A tyrosine on a helix near the C-terminus of the target, an SLH domain-containing protein, marks the binding site, and the starting nanobody gathers its CDR2 loop around the ring. All structures and binding outcomes here are computational predictions, not measurements.

Target sequence: MKKLTVILLLSGFSAVLWGQSNVFLDSFLEKDSADTGTSLLLLAQSLEELPLDAAPEDGYNWALEQDFAKYVETKSVDEPISLGLYYLALLKSYGVKGGLWFNWIGTPRQAVNEAAYMGYLDPSSLFYTRTMTPEEVLSAISYISADNYGGRK

Starting nanobody: EVQLQASGGGFVQPGGSLRLSCAASGSTFSLLAYGWFRQAPGKEREFVSAITPYGGERSYYADSVKGRFTISRDNSKNTVYLQMNSLRAEDTATYYCAPVLLGSWSGSYDYWGQGTQVTVSS

Backbone model:
Amino acid sequence: MKKLTVILLLSGFSAVLWGQSNVFLDSFLEKDSADTGTSLLLLAQSLEELPLDAAPEDGYNWALEQDFAKYVETKSVDEPISLGLYYLALLKSYGVKGGLWFNWIGTPRQAVNEAAYMGYLDPSSLFYTRTMTPEEVLSAISYISADNYGGRK
Amino acid sequence: EVQLQASGGGFVQPGGSLRLSCAASGSTFSLLAYGWFRQAPGKEREFVSAITPYGGERSYYADSVKGRFTISRDNSKNTVYLQMNSLRAEDTATYYCAPVLLGSWSGSYDYWGQGTQVTVSS
């Protein structure tokens, strides 16, 4: 018998799933914008660096320990996350490096431009200061996870 | 035990073809990447293929299956497919599908379900 922990994907007709609560993701997806704490929490959880029952404050605190912390410490846990901050956190955390020059570029603007170059972002949508929707946050994690699982050595 | 279930496996001769399906419900299907994984008896589970979320889709393949397998998705049916052509004995395994929400699924999530058996034998 296997222990089952599944992140529920918010279906009204899903098979019975064990472990992961739908309520957290439903609540997040109902918002007009993605808050900074929850967005960073989901990122850290996708890397298995925080447990599934961690809170948005834990995601924020996790991010303050990372090499992009200086862009996080100026933000509150509850405020909407910007495109630039989120993709900086994503690219830094997944180690997606477009070559030697990416290691020297660590700003939100550079992260968005690099993400577009790498095909993670639609070029028509590159205002790095704009806020993200919850759907965009979840989709971005899933995209980069698949790319890192299947592509890079 | 309730898990995301792959289907479409079976017994096939070398050189044959099979098409696997993995259906999910709900409105979040299009937001997620999906992957196919396989495990032969006595071996570790290995990556087979992945497809990124809708809107700029990319497909990835393990070297051992490139050119023979094709992953696709139909978001109107919330379904991911794996078309397997030119099957070989080494493709014999249980095949699993899963959403790709984490960059490293190894060890932390034990929800792969029963999968679907593919047996390639002369």
């Amino acid at each position: 018998m296997k222990k089952l922990t599944v992140i529920l994907l918010l279906s009204g007709f899903s098979a019975v799933l064990w472990g992961q609560s739908n309520v957290f993701l439903d609540s997040f997806l109902e918002k007009d914008s993605a808050d900074t704490g929850t967005s960073l929490l989901l990122l850290a959880q996708s890397l298995e660096e925080l447990p599934l029952d961690a809170a948005p404050e834990d995601g924020y605190n996790w991010a303050l320990e990372q090499d992009f912390a200086k862009y996080v410490e100026t933000k509150s846990v509850d405020e909407p996350i910007s495109l630039g901050l989120y993709y900086l956190a994503l690219l830094k955390s997944y180690g997606v490096k477009g070559g030697l020059w990416f290691n020297w570029i660590g700003t939100p603007r550079q992260a968005v431009n690099e993400a577009a170059y790498m095909g993670y972002l639609d070029p028509s949508s590159l205002f790095y200061t704009r806020t993200m929707t919850p759907e965009e946050v979840l989709s971005a994690i899933s995209y980069i996870s698949a790319d890192n699982y299947g592509g890079r050595k | 035990e309730v898990q995301l279930q792959a289907s479409g496996g079976g017994f096939v001769q070398p050189g044959g073809s099979l098409r696997l399906s993995c259906a999910a419900s709900g409105s979040t299907f299009s937001l997620l990447a999906y992957g196919w994984f396989r495990q032969a008896p006595g071996k570790e589970r290995e990556f087979v293929s992945a497809i990124t979320p809708y809107g700029g889709e990319r497909s990835y393949y393990a070297d051992s299956v490139k050119g023979r397998f094709t992953i696709s998705r139909d978001n109107s049916k919330n379904t991911v497919y794996l078309q397997m052509n030119s099957l070989r004995a080494e493709d014999t395994a249980t095949y699993y599908c899963a959403p790709v929400l984490l960059g490293s699924w190894s060890g932390s999530y034990d929800y792969w379900g029963q999968g679907t058996q593919v047996t390639v034998s002369s």

Residues are numbered sequentially along each chain, not by an antibody scheme. The tyrosine is target Y143, and its helix also presents L138, S139, S142 and Y149. All mutations are in the binder, and each mutant is compared with the parent sequence, the best design so far.

## Mutant 1

L31→S, G103→A and S108→G are made together. L31 rests against target E135 and hydrogen-bonds through its backbone to target S139, G103 shares a backbone hydrogen bond with target S46, and S108 has no stable partner. The mutant ranks worse. The binder shifts, keeping the S139 bond but losing the other contacts, and either loss could be responsible.

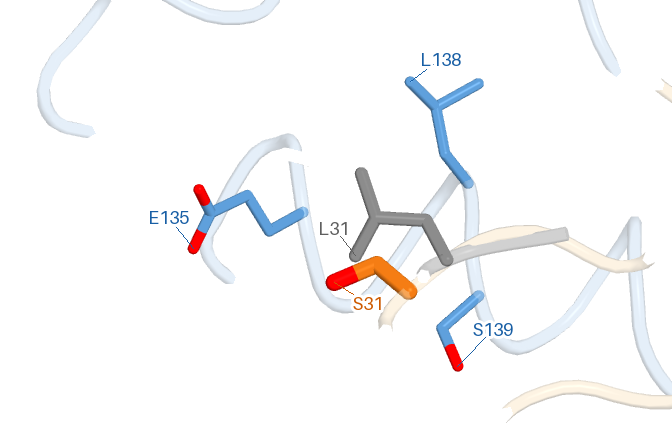
L31→S is shown near target E135, L138 and S139, with the old side chain gray, the new one orange and target residues blue. Here and below, any dashes link polar atoms that lie close in one sampled model; the text counts only contacts that most of the models share.

## Mutant 2

L101→R and L102→S replace leucines lying against target L138/S142 and S46, respectively, while Y109→F alters a residue without lasting contact. The set is predicted to be tolerated, and the parent sequence stays. In a shifted pose, R101 forms a salt bridge with target E48 and S102 meets target Y94, perhaps offsetting the lost leucine packing.

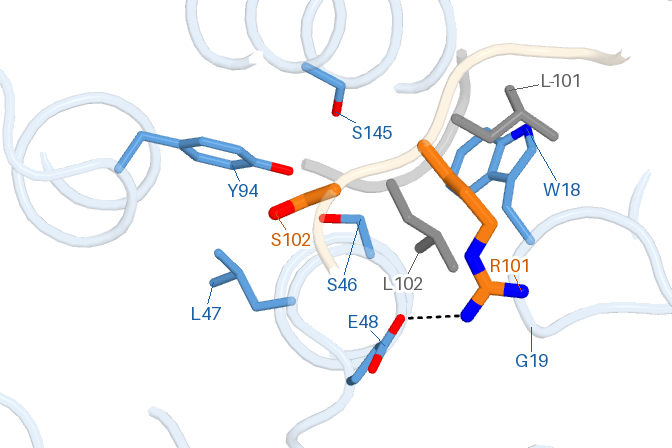
L101→R and L102→S appear with target S46, E48 and Y94.

## Mutant 3

This mutant combines L32→V, P53→D and Y111→V. L32 contacts target L138, P53 sits against target Y143, and Y111 has no regular partner. The combination is predicted to be severely damaging. No reliable binding geometry emerges, so contacts cannot explain the result, although trading a rigid proline for a charge beside an aromatic ring may contribute.

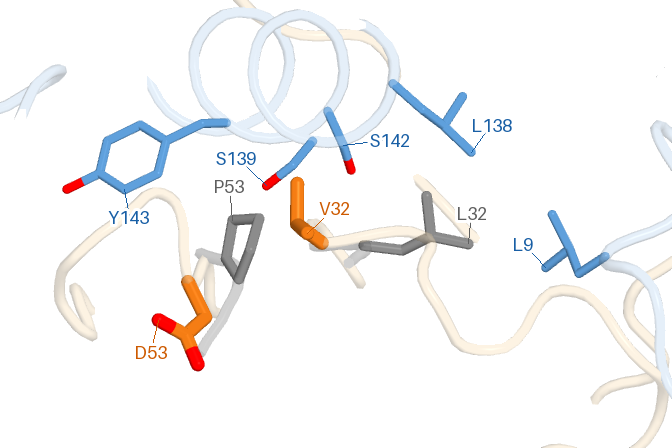
L32→V and P53→D are overlaid on the parent pose near target L138, S142 and Y143.

## Mutant 4

S104→L enlarges a CDR3 residue that only grazes target S46 and E48. The mutation is predicted to be harmless, but brings no gain and is not kept. The binder shifts and the leucine finds no consistent partner, suggesting that this side chain contributes little in this parent sequence.

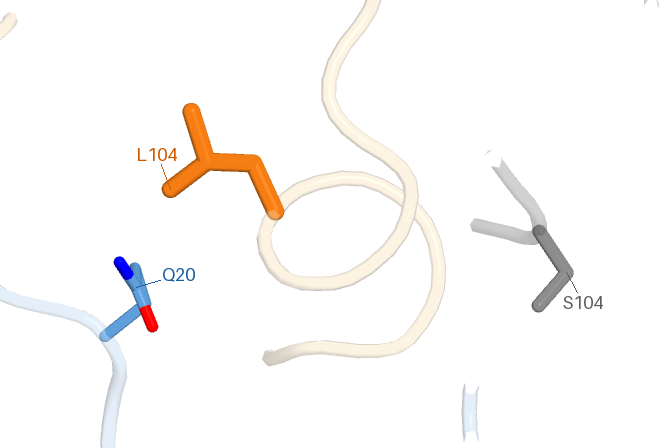
S104→L is shown near target Q20, with the parent overlaid on the new pose.

## Mutant 5

P53→T changes the proline against target Y143, and S104→A trims the serine skimming target S46 and E48. The pair ranks far worse, and the binder cannot be placed with confidence. Since position 104 accepts leucine, the loss of proline's backbone constraint is the likelier cause, though it is not isolated.

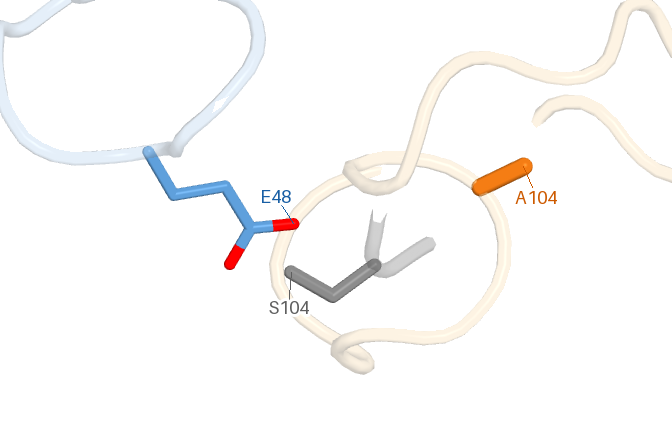
S104→A is overlaid on the parent pose beside target E48.

## Mutant 6

T28→F and L32→T in CDR1 accompany Y109→F. T28 brushes target L29, L32 contacts target L138, and Y109 is unengaged. Together they are predicted to diminish binding. F28 settles against target L25 and L29 in a shifted pose, but T32 leaves L138 and binder L31 loses its bond to target S139. These losses may outweigh the new hydrophobic contact.

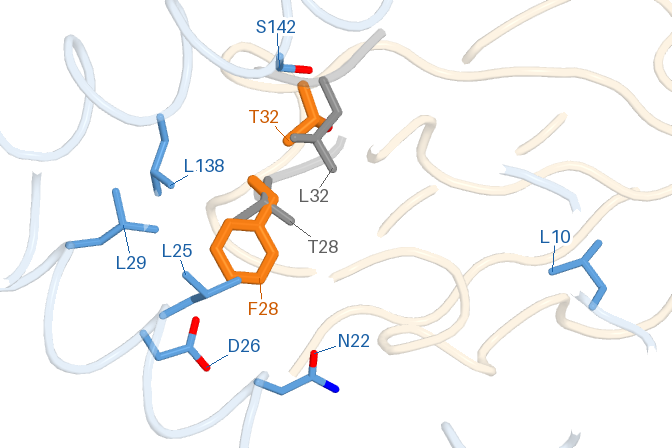
T28→F and L32→T appear with target L25, L29, L138 and S142.

## Mutant 7

V100→I, W105→F and D110→G all fall in CDR3. V100 lies against target S145 and A146, with a backbone hydrogen bond to target S142; the other two lack stable contacts. The mutant is predicted to be advantageous and becomes the parent sequence. With the pose adjusted, I100 keeps valine's contacts and also reaches target Y149, while F105 grazes target E48. Isoleucine's extra carbon plausibly improves the fit along the helix, but no single mutation can be credited.

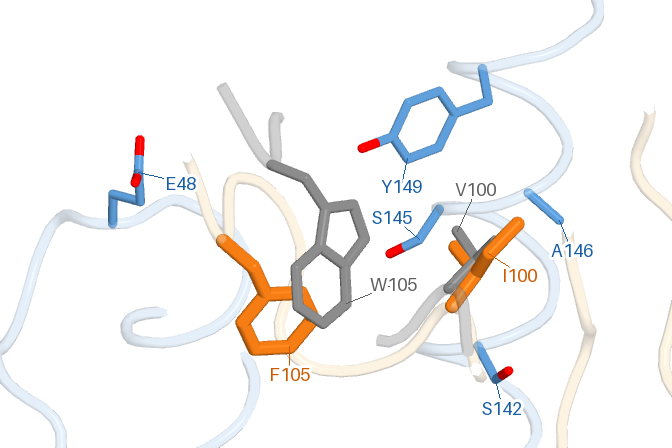
V100→I and W105→F are shown with target E48, S145, A146 and Y149.

## Mutant 8

L31→I reshapes the residue touching target E135 and S139, and Y109→K adds charge at an unengaged position. The ranking is essentially unchanged, and neither is retained. Despite a shift, I31 preserves leucine's contacts and K109 finds no partner, consistent with a conservative exchange at the interface.

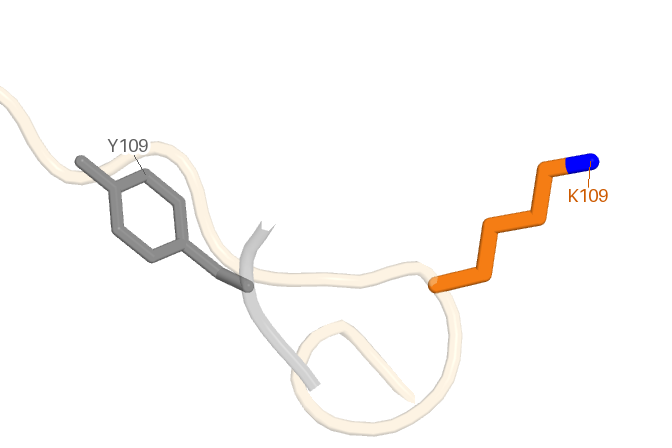
Y109→K is shown with the parent overlaid on the new pose and no target residue close enough to draw.

## Mutant 9

L32→N replaces the leucine against target L138, and S104→K replaces a serine now hydrogen-bonded to target E48. The pair is predicted to destabilize the complex. K104 forms a salt bridge with E48, but N32 leaves L138, and binder L31 and A33 lose their backbone bonds to the target helix as the pose moves. The charge pair apparently cannot compensate for a loosened CDR1.

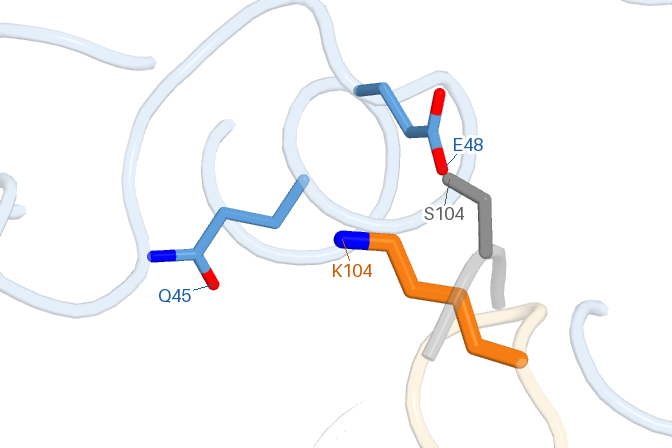
S104→K is shown near target Q45 and E48, with the parent overlaid on the new pose.

## Mutant 10

The mutations are T52→F, G103→F and F105→Y. T52 touches target Y143, G103 bonds to the backbone of target S46, and F105 skims target E48. This mutant ranks worse. F52 extends to target A146 and D147, F103 trades its bond for contact with target Y149, and Y105 is unengaged. Binder R58 also loses a hydrogen bond to target M118, so the added bulk may force a less favorable pose.

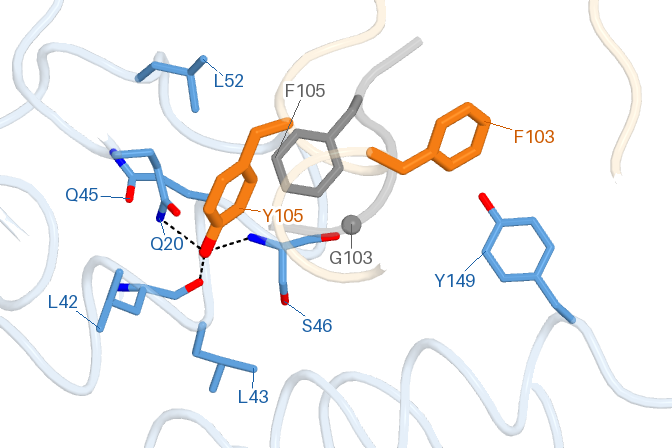
G103→F and F105→Y appear with target Q45, S46, L52 and Y149.

## Mutant 11

L32→S alone replaces the leucine contacting target L138. It is predicted to be harmful. Serine only brushes target S142, the binder shifts, and neighboring L31 loses its bond to target S139. A small polar side chain probably cannot supply the hydrophobic contact that seats CDR1.

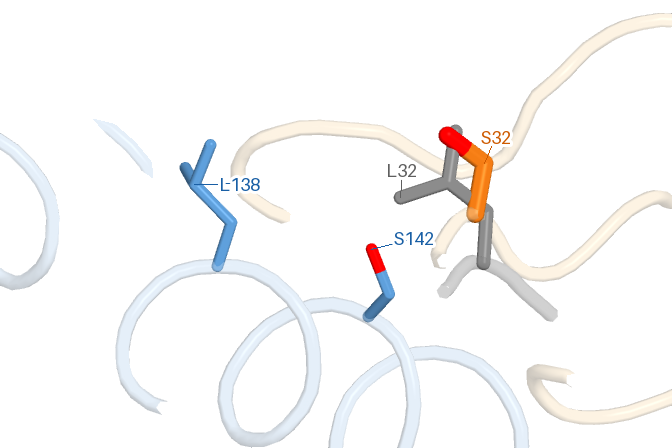
L32→S is shown beside target L138 and S142.

## Mutant 12

L31→F changes the residue touching target E135 and S139, while S106→A alters one with no lasting contact. The pair is predicted to boost binding, and both are carried forward. F31 retains leucine's interactions and adds target L29 and L138. A ring spanning these nonpolar side chains is a likely explanation, although S106→A is not tested separately.

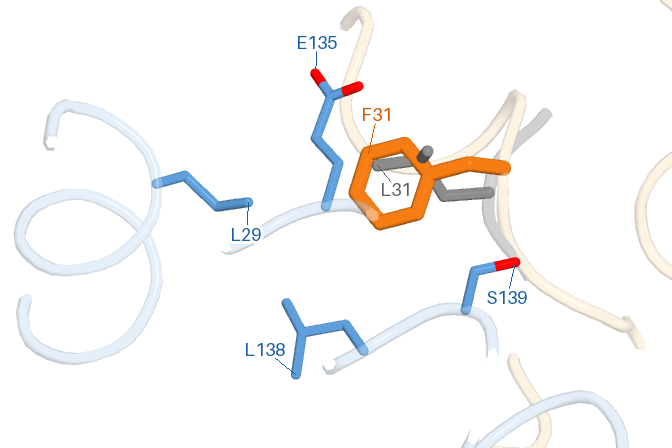
L31→F appears among target L29, E135, L138 and S139.

## Mutant 13

L102→G removes a side chain resting on target Q45 and S46. The mutant ranks better and becomes the parent sequence. G102 itself makes only glancing contact, but binder G103 gains a backbone bond with target S46, and binder L101 moves from target L138 and I141 to S142. Glycine's small size and flexibility may let the loop backbone settle against the target.

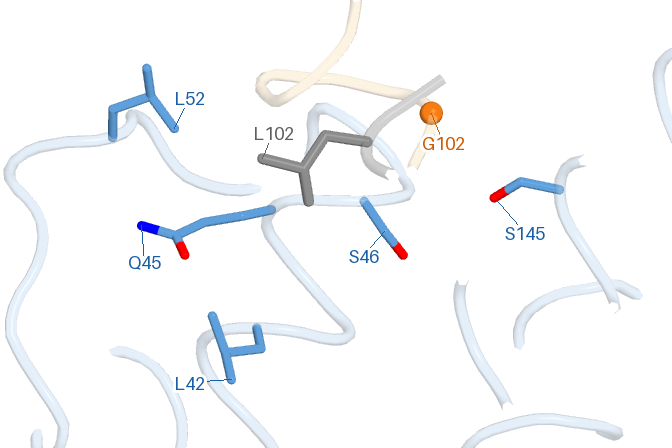
L102→G is shown with target Q45, S46 and S145.

## Mutant 14

P53→L, Y54→Q and I100→E are combined. P53 contacts target Y143, Y54 grazes target S139, and I100 lies along target S145, A146 and Y149. The set is predicted to destabilize the complex greatly. In a shifted pose, L53 and Q54 form backbone bonds to Y143 and E100 stays on the helix, while binder F37 loses Y149. Burying a carboxylate without a countercharge, or losing proline's rigidity, could cost more than the new bonds provide.

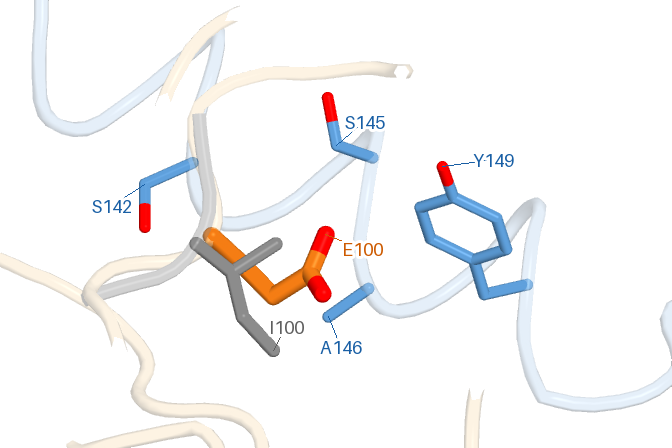
I100→E appears with target S142, S145, A146 and Y149.

## Mutant 15

L32→N is now made alone, where leucine only lightly touches target L138 and S142. The mutant ranks far worse. N32 keeps just the faint S142 contact, a change too small to explain so large an effect. Leucine may also support the shape of CDR1.

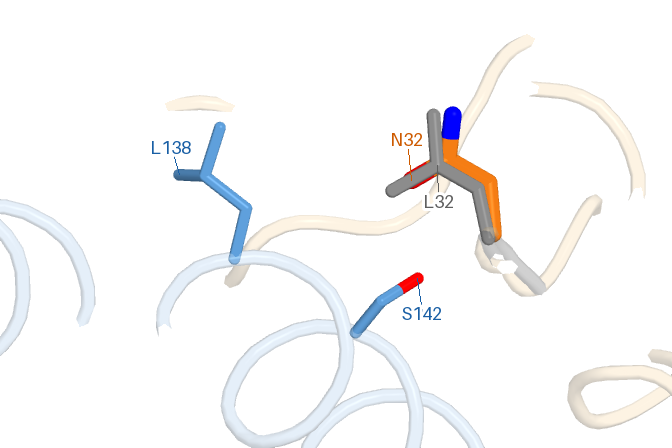
L32→N is shown beside target L138 and S142.

## Mutant 16

L32→V shortens the leucine near target L138 and S142, and T52→N replaces the threonine against target Y143. Binding is predicted to diminish sharply. V32 presses on S142 and N52 still meets Y143, but binder E1 loses target N22 and D26. Valine may be too short to reach L138, though the two mutations' effects cannot be separated.

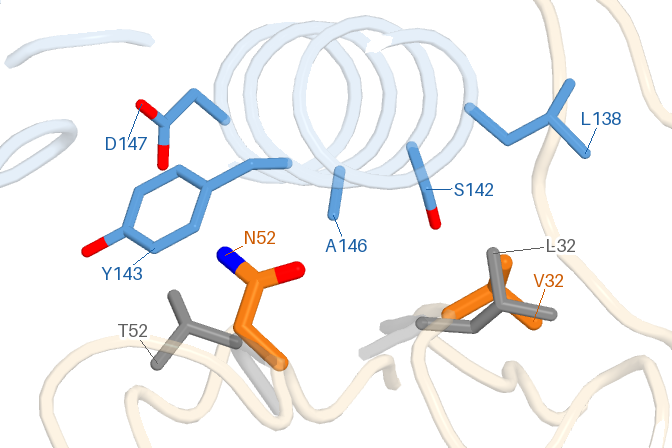
L32→V and T52→N appear with target L138, S142, Y143 and D147.

## The final design and what the target favors

Mutant 13 is the best design overall, ranking far better than the start, with a confidently predicted interface. It carries L31→F, V100→I, L102→G, W105→F, S106→A and D110→G.

Final sequence: EVQLQASGGGFVQPGGSLRLSCAASGSTFSFLAYGWFRQAPGKEREFVSAITPYGGERSYYADSVKGRFTISRDNSKNTVYLQMNSLRAEDTATYYCAPILGGSFAGSYGYWGQGTQVTVSS

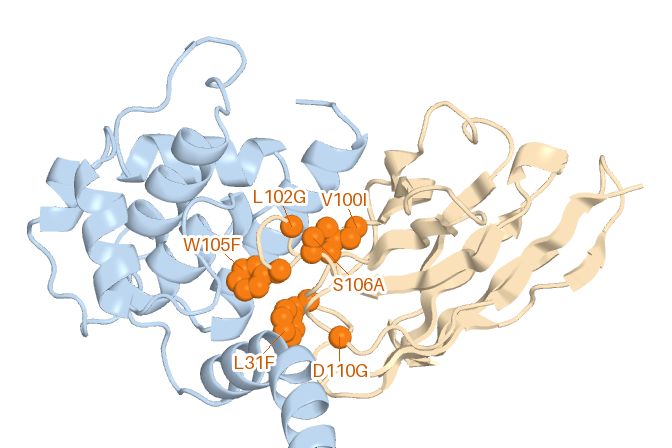
The final complex is shown with the target pale blue, the binder pale orange and side chains that differ from the start as orange spheres.

The predictions favor nonpolar packing along the target helix from E135 to Y149, secured by backbone hydrogen bonds from binder positions 31, 33 and 100. The best design has an aromatic ring at 31 reaching target L29 and L138, and isoleucine at 100 joining binder F37 and F47 around target Y149. Binder T52 and P53 meet target Y143, while binder R58 and Y60, never varied, supply a salt bridge and a hydrogen bond to target D147. In CDR3, glycine is favored over leucine at 102, with binder G103, S104 and F105 engaging the target patch around Q45, S46 and L52.

The predictions also favor keeping binder L32, since every mutant with a shorter or polar residue there ranks worse. Replacing P53 or T52, placing a negative charge at 100 and adding a side chain at 103 are likewise disfavored, although these are tested only alongside other mutations.